Side-chain replacements in a nanobody directed at a plant ubiquitin-like domain

The starting design was a nanobody (VHH) modelled against a ubiquitin-like domain-containing protein from land plants (Embryophyta). All structures and effects on binding described here came from computation, and none from experiment. Residues are numbered sequentially along each chain, without an antibody numbering scheme.

Target sequence: MAMYIRVKRDKATYFIQCDPTEKVLEIKQKLHVLIDKPVNDQRLFLMPNGEVLDDSKSLADQKVENDAVVALTLRKG

Starting nanobody: QVQLVESGGGLVQVGGSLRLSCVVSGSTFSDSVIGWYRQAPGKRREMVADIFSGGFTLYAGSVKGRFTISRDNAKKTSYLQMNNVKPEDTGVYYCRLLDPGTYWGQGTQVTVSS

The nanobody lay across the target's strands and adjoining loops. In CDR1, Asp31 formed a salt bridge with target Arg9, while Thr28 and Ser30 hydrogen-bonded to target Lys76. In CDR2, Phe52 rested on target Lys8, Met47 and Ala71, and Ser53 and Gly54 hydrogen-bonded to target Asp10. Framework Tyr37 and CDR3 Arg96 bonded to the backbone of the target loop around Asn49, and Leu98 covered target Phe45 and Met47. Each step was made on the best design so far, the incumbent.

1. The predicted affinity of the L58M, D99S, P100D variant came out ahead of the starting design. In CDR2, Met58 kept the leucine's contacts with target Met47 and Pro48 and also reached Val69, as suits a longer, flexible hydrophobic chain. In CDR3, Ser99 gave up the salt bridge to target Lys76 and took over the backbone hydrogen bond to Thr73 from position 100, where aspartate only grazed the target. The CDR1 bonds to Lys76 also disappeared. No single replacement could be credited, and all three were carried forward.

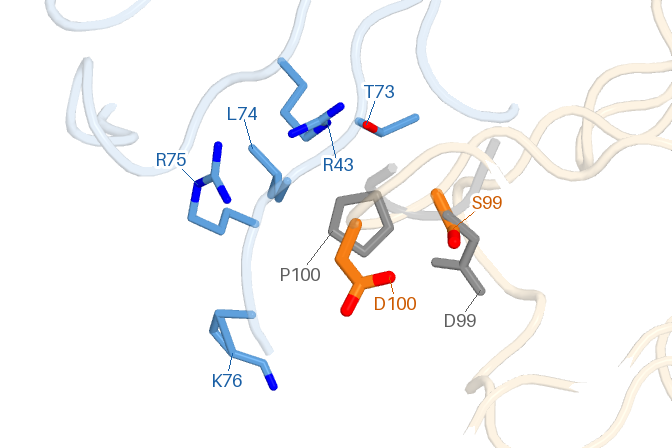
P100D and D99S near target Arg43, Thr73 and Lys76, with old side chains in gray, new ones in orange and target residues in blue. Each close-up shows one of several predicted models, with close polar atoms joined by dashes; the text follows the consensus of the predictions, so the two can differ.

2. With F52Y and S53Y, the modelled interface bound worse than the incumbent's. Tyr52 exchanged target Met47 for Asp10, and Tyr53 lost the serine's hydrogen bond to Asp10. Binder Met58 also left its hydrophobic patch. The added bulk in CDR2 may have disturbed the fit more than new contacts in CDR1 and CDR3 could repay.

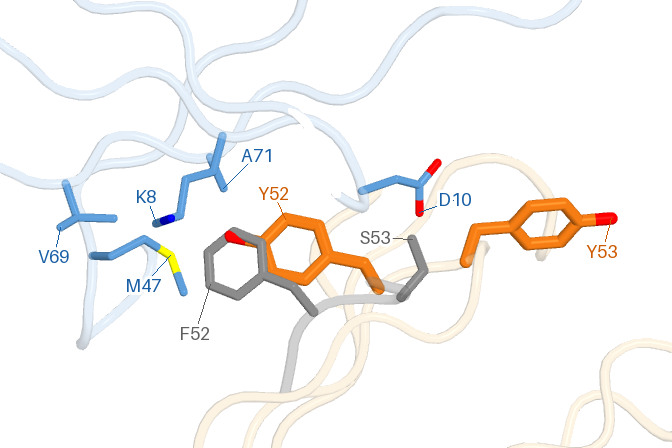
F52Y and S53Y with target Lys8, Asp10, Met47, Val69 and Ala71.

3. Introducing M58V, L98W and T102Y gave much looser predicted binding. No reliable pose emerged, so the new contacts were unknown. Valine may have been too short to replace Met58, or tryptophan too large for the place Leu98 occupied on target Phe45 and Met47.

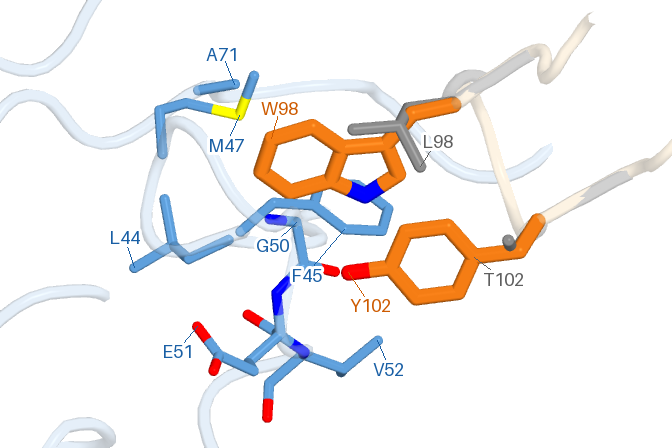
L98W and T102Y, overlaid on the incumbent's pose, near target Phe45, Met47 and Val52.

4. Relative to the incumbent, D50L with G54N was predicted to disfavor complex formation strongly. The variant could not be placed with confidence. Asp50 had lain against target Met47, where leucine might seem a natural match, and the Gly54 backbone had bonded to target Asp10. Which replacement did the damage remained unresolved.

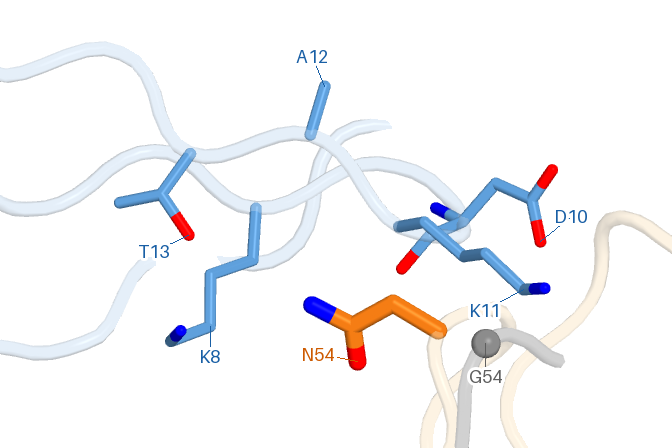
G54N, overlaid on the incumbent's pose, beside target Lys8, Asp10 and Lys11.

5. In computed binding, S53R, G54L and M58F made the nanobody far inferior to the incumbent. Again the pose was uncertain. Two small residues facing target Asp10 had become large, and a rigid ring had replaced the pliable methionine, so crowding was a possible cause.

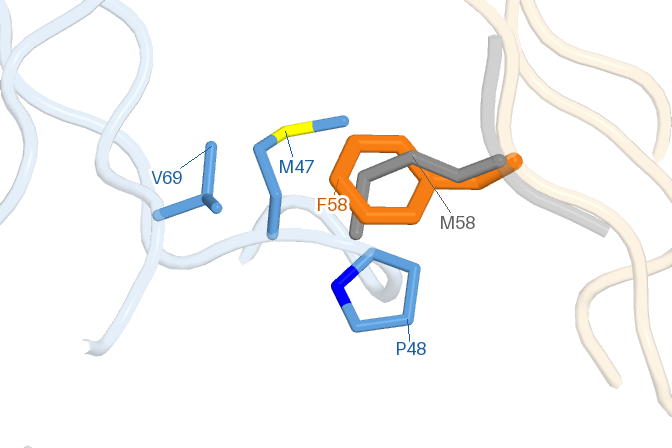
M58F with target Met47, Pro48 and Val69.

6. The predicted affinity of the G54D, G101W variant came out about even, and the incumbent stayed. Asp54 formed a salt bridge with target Lys8 and leaned on Lys11, while binder Ser53 rearranged its hydrogen bonds. However, Asp31 lost its salt bridge to target Arg9, perhaps cancelling the gain. Trp101, like the glycine before it, only brushed target Arg43.

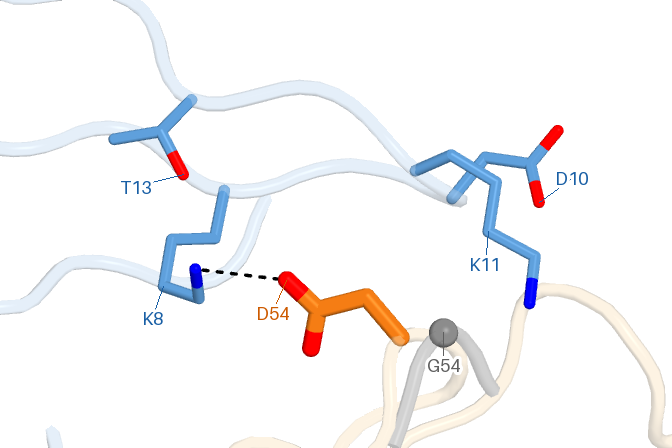
G54D among target Lys8, Asp10, Lys11 and Thr13.

7. For the F52Y, R96H variant, the interface was predicted to bind far worse. As in step 2, Tyr52 lost target Met47, suggesting that a hydroxyl fitted this largely nonpolar site poorly. His96 was apparently too short to keep the arginine's hydrogen bond to the target Asn49 backbone, and binder Met58 slipped off target Val69.

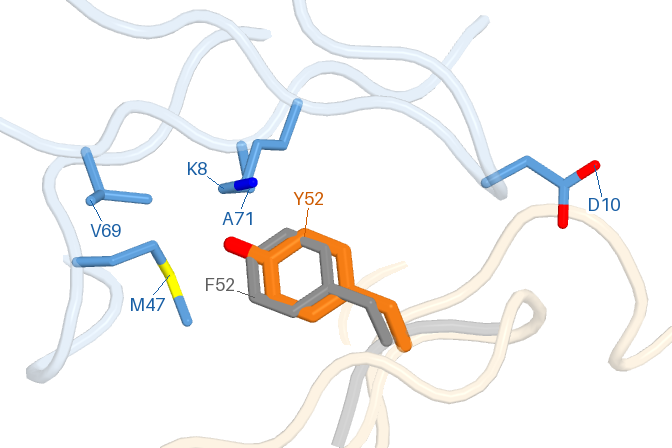
F52Y with target Lys8, Asp10, Met47, Val69 and Ala71.

8. Introducing S27Y and R96K tightened the predicted binding. Tyr27 lay against target Lys76, where serine had made no lasting contact. Lys96 hydrogen-bonded to the backbone of both target Asn49 and Gly50, whereas arginine had reached only Asn49; a compact ammonium group may sit more easily between neighboring carbonyls. An unfavorable approach of binder Asp31 to target Asp10 also vanished. Both replacements entered the incumbent, their separate contributions unknown.

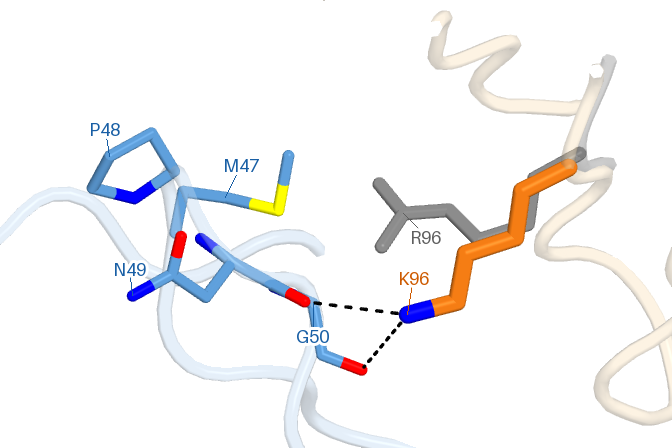
R96K beside target Met47, Pro48, Asn49 and Gly50.

9. Relative to the new incumbent, D31S with G54E was expected to disfavor complex formation. Ser31 lost both the packing and the salt bridge with target Arg9. Glu54 rested on target Asp10 and Lys11 without forming a salt bridge, and the hydrogen bond from binder Ser53 to Asp10 was lost.

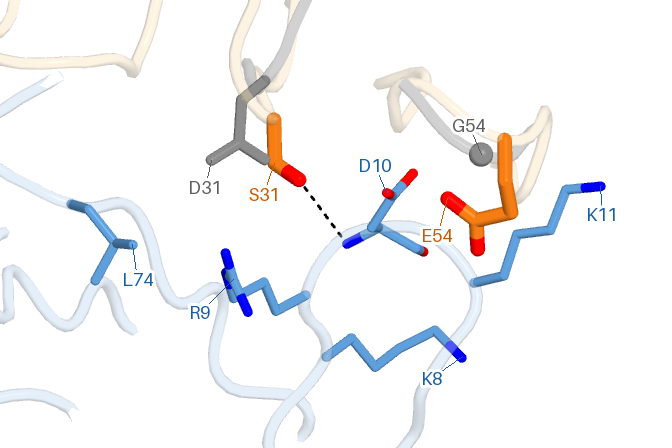
D31S and G54E near target Lys8, Arg9, Asp10 and Lys11.

10. In predicted binding, G54E, G101A and T102P left the nanobody on par with the incumbent, and none was kept. Glu54 behaved as before, again at the expense of the Ser53 bond. Ala101 hardly met the target, while Pro102 gained contact with target Val52 and binder Leu98 with target Gly50. These gains could have masked a cost of Glu54, or the previous loss could have come mainly from D31S.

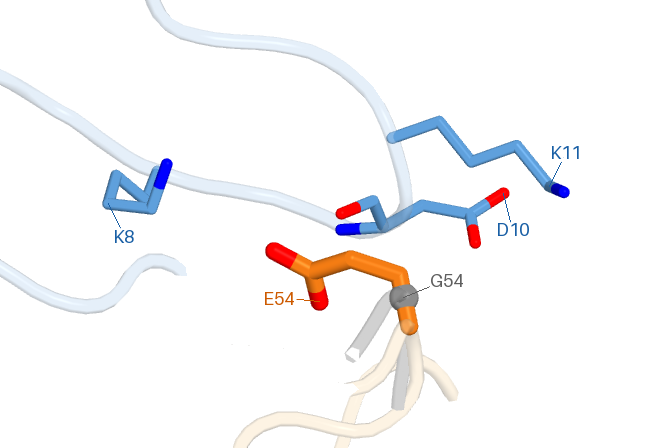
G54E with target Lys8, Asp10 and Lys11.

11. The computed affinity of the F52W, G54K variant came out far behind. Trp52 abandoned the phenylalanine's site for target Arg9 and Asp10, and the whole pose shifted. Lys54 kept the backbone bond to Asp10, but binder Asp50, Ser53 and Phe56 lost their holds on target Met47, Asp10 and Lys8, respectively. The indole was plausibly too large, and the lysine may have been unwelcome near target Lys8 and Lys11.

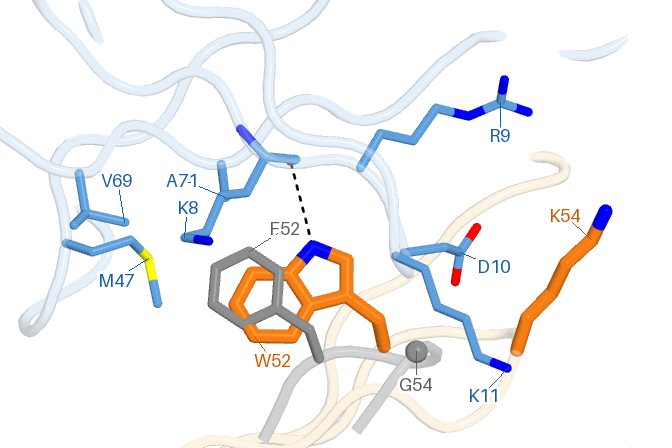
F52W and G54K with target Lys8, Arg9, Asp10, Lys11, Met47 and Ala71.

12. With F56Y, K96R and D100R, the modelled interface bound far worse. There was no dependable pose to inspect. In the incumbent, Phe56 lay on target Lys8, and the Asp100 backbone by now bonded to target Arg43. An arginine at 100 could have been repelled by target Arg43 and Arg75, although the other replacements might have contributed.

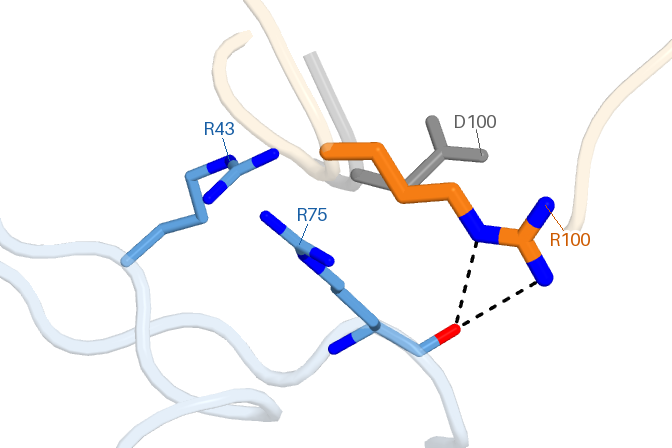
D100R near target Arg43 and Arg75.

13. Introducing D31S and S99D loosened the predicted binding. Ser31 again forfeited target Arg9, reinforcing the inference that this salt bridge mattered. Asp99 kept the backbone bond to target Thr73 but did not recover the original salt bridge to Lys76, and binder Lys96 lost its bond to target Gly50.

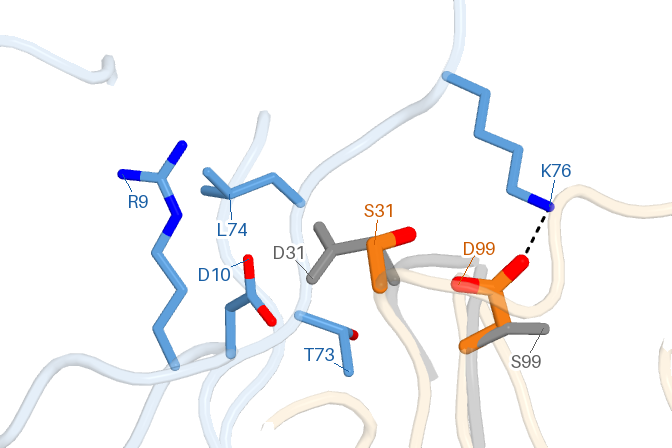
D31S and S99D near target Arg9, Asp10, Thr73 and Lys76.

14. Relative to the incumbent, S30D with T102P was predicted to favor complex formation, and both were carried forward. Pro102 set its nonpolar ring against target Val52, where threonine had merely skimmed Phe45. Neither serine nor aspartate at 30 made steady contact, so any effect there was indirect. The proline contact had also appeared in step 10 without a net gain, which cautioned against crediting it alone.

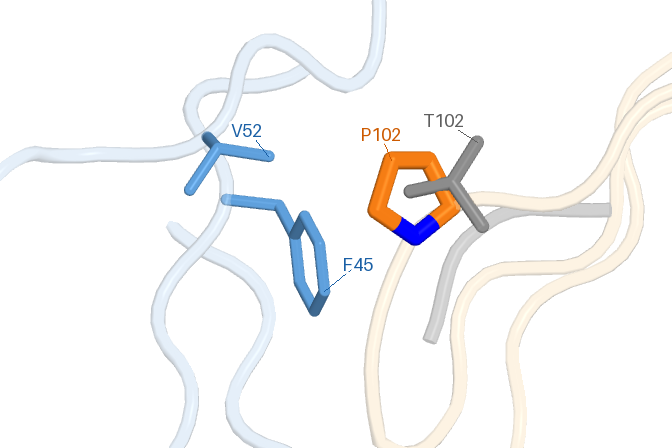
T102P with target Phe45 and Val52.

15. In computed binding, F56I and D100E made the nanobody inferior to the incumbent. Ile56 still met target Lys8, and Glu100 kept the backbone bond to target Arg43 while adding contact with Arg75. The contacts did not explain the decline, though a flat ring may cover a lysine chain better than a branched side chain does.

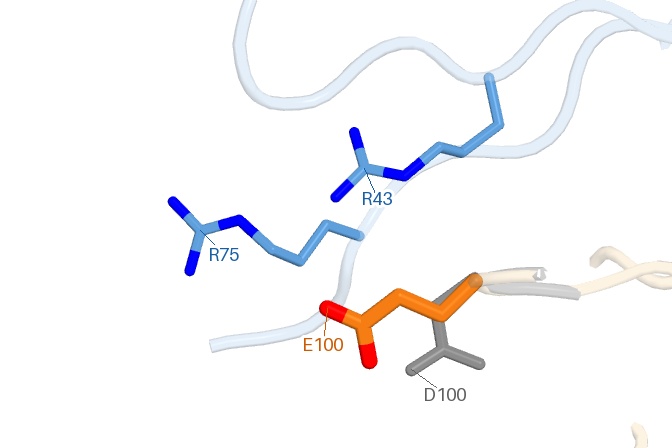
D100E near target Arg43 and Arg75.

16. The predicted affinity of the Y27S, D30S, K96R variant came out behind. All three replacements restored starting residues. Arg96 lost the bond to target Gly50, mirroring step 8. Tyr27 had by then been only glancing target Lys76, and position 30 remained out of contact, so the change at 96 was the most visible, though unproven, cause.

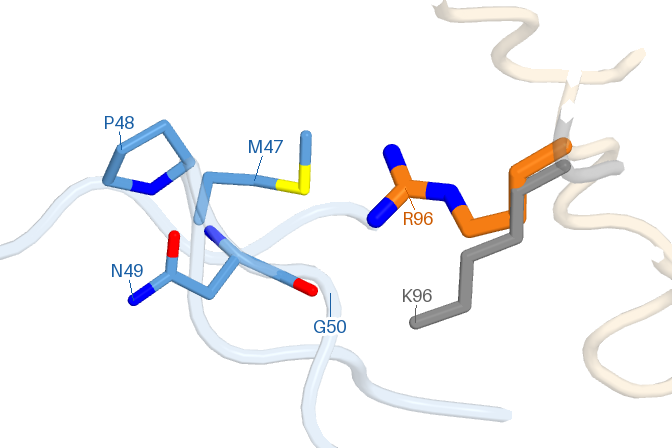
K96R beside target Met47, Pro48, Asn49 and Gly50.

17. For the Y27L, S99N variant, the interface was predicted to bind worse. Leu27 lost the tyrosine's faint contact with target Lys76, while Asn99 preserved the backbone bond to target Thr73. Such small differences offered little explanation.

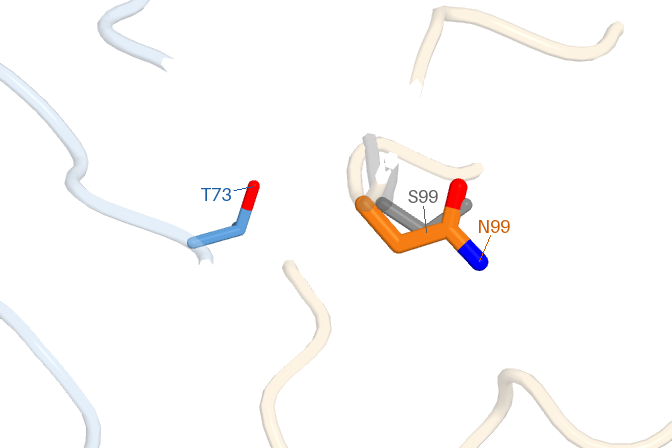
S99N with target Thr73.

18. Introducing D31Y, K96N and L98I gave much looser predicted binding. Tyr31 lay on target Arg9 and Asp10 but could not form a salt bridge, and the short Asn96 no longer reached the target's Asn49 and Gly50 backbone. Ile98 kept target Phe45 and Met47 but lost Gly50, and binder Pro102 left target Val52. The decline probably reflected these losses together.

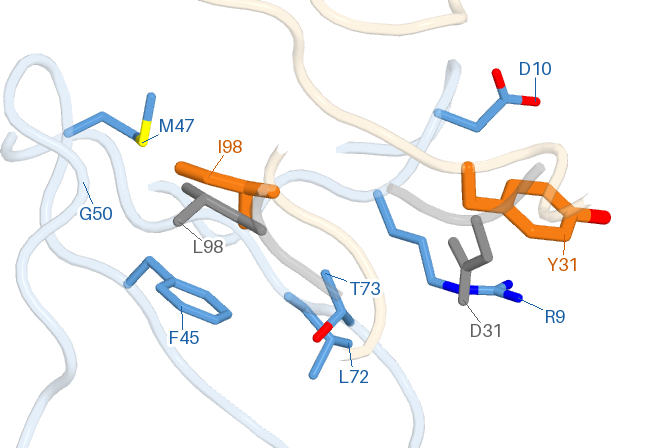
L98I and D31Y near target Arg9, Asp10, Phe45, Met47 and Gly50.

The best design overall was that of step 14, carrying S27Y, S30D, L58M, R96K, D99S, P100D and T102P. It had a confidently modelled interface and was predicted to bind far better than the starting design.

Final nanobody: QVQLVESGGGLVQVGGSLRLSCVVSGYTFDDSVIGWYRQAPGKRREMVADIFSGGFTMYAGSVKGRFTISRDNAKKTSYLQMNNVKPEDTGVYYCKLLSDGPYWGQGTQVTVSS

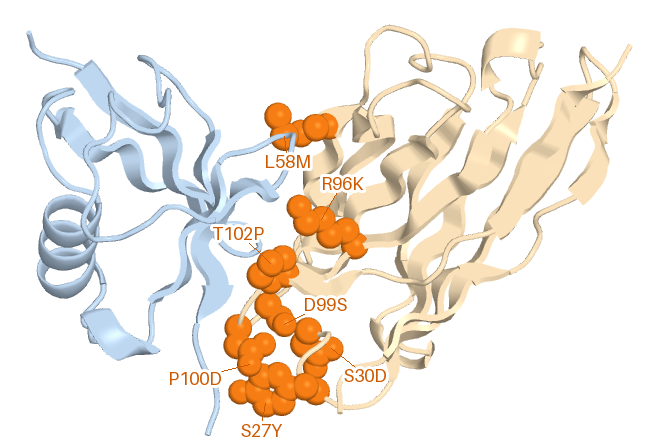
The final complex, with the target in pale blue, the nanobody in pale orange and side chains that differ from the start as orange spheres.

Although replacements were always tested in groups, the predictions favored a well-fitted hydrophobic center. This comprised binder Phe52 on target Lys8, Met47 and Ala71, Met58 on target Met47, Pro48 and Val69, and Leu98 on target Phe45, Met47 and Gly50, flanked by Phe56 on target Lys8 and Pro102 on target Val52. Around it they favored polar anchors: Asp31 against target Arg9, small residues at 53 and 54 beside target Asp10, and Lys96 with the unvaried Tyr37 bonding to the target's backbone from Pro48 to Gly50. Binder Ser99 and Asp100 supplied backbone bonds to target Thr73 and Arg43. Tyr27 and Asp30 accompanied gains without a firm role, and acidic residues at 54 could be tolerated but brought no net benefit. The predictions argued against larger rings at 52, bulky residues at 53, loss of the charge at 31, short side chains at 96 and, more tentatively, positive charge at 54 or 100.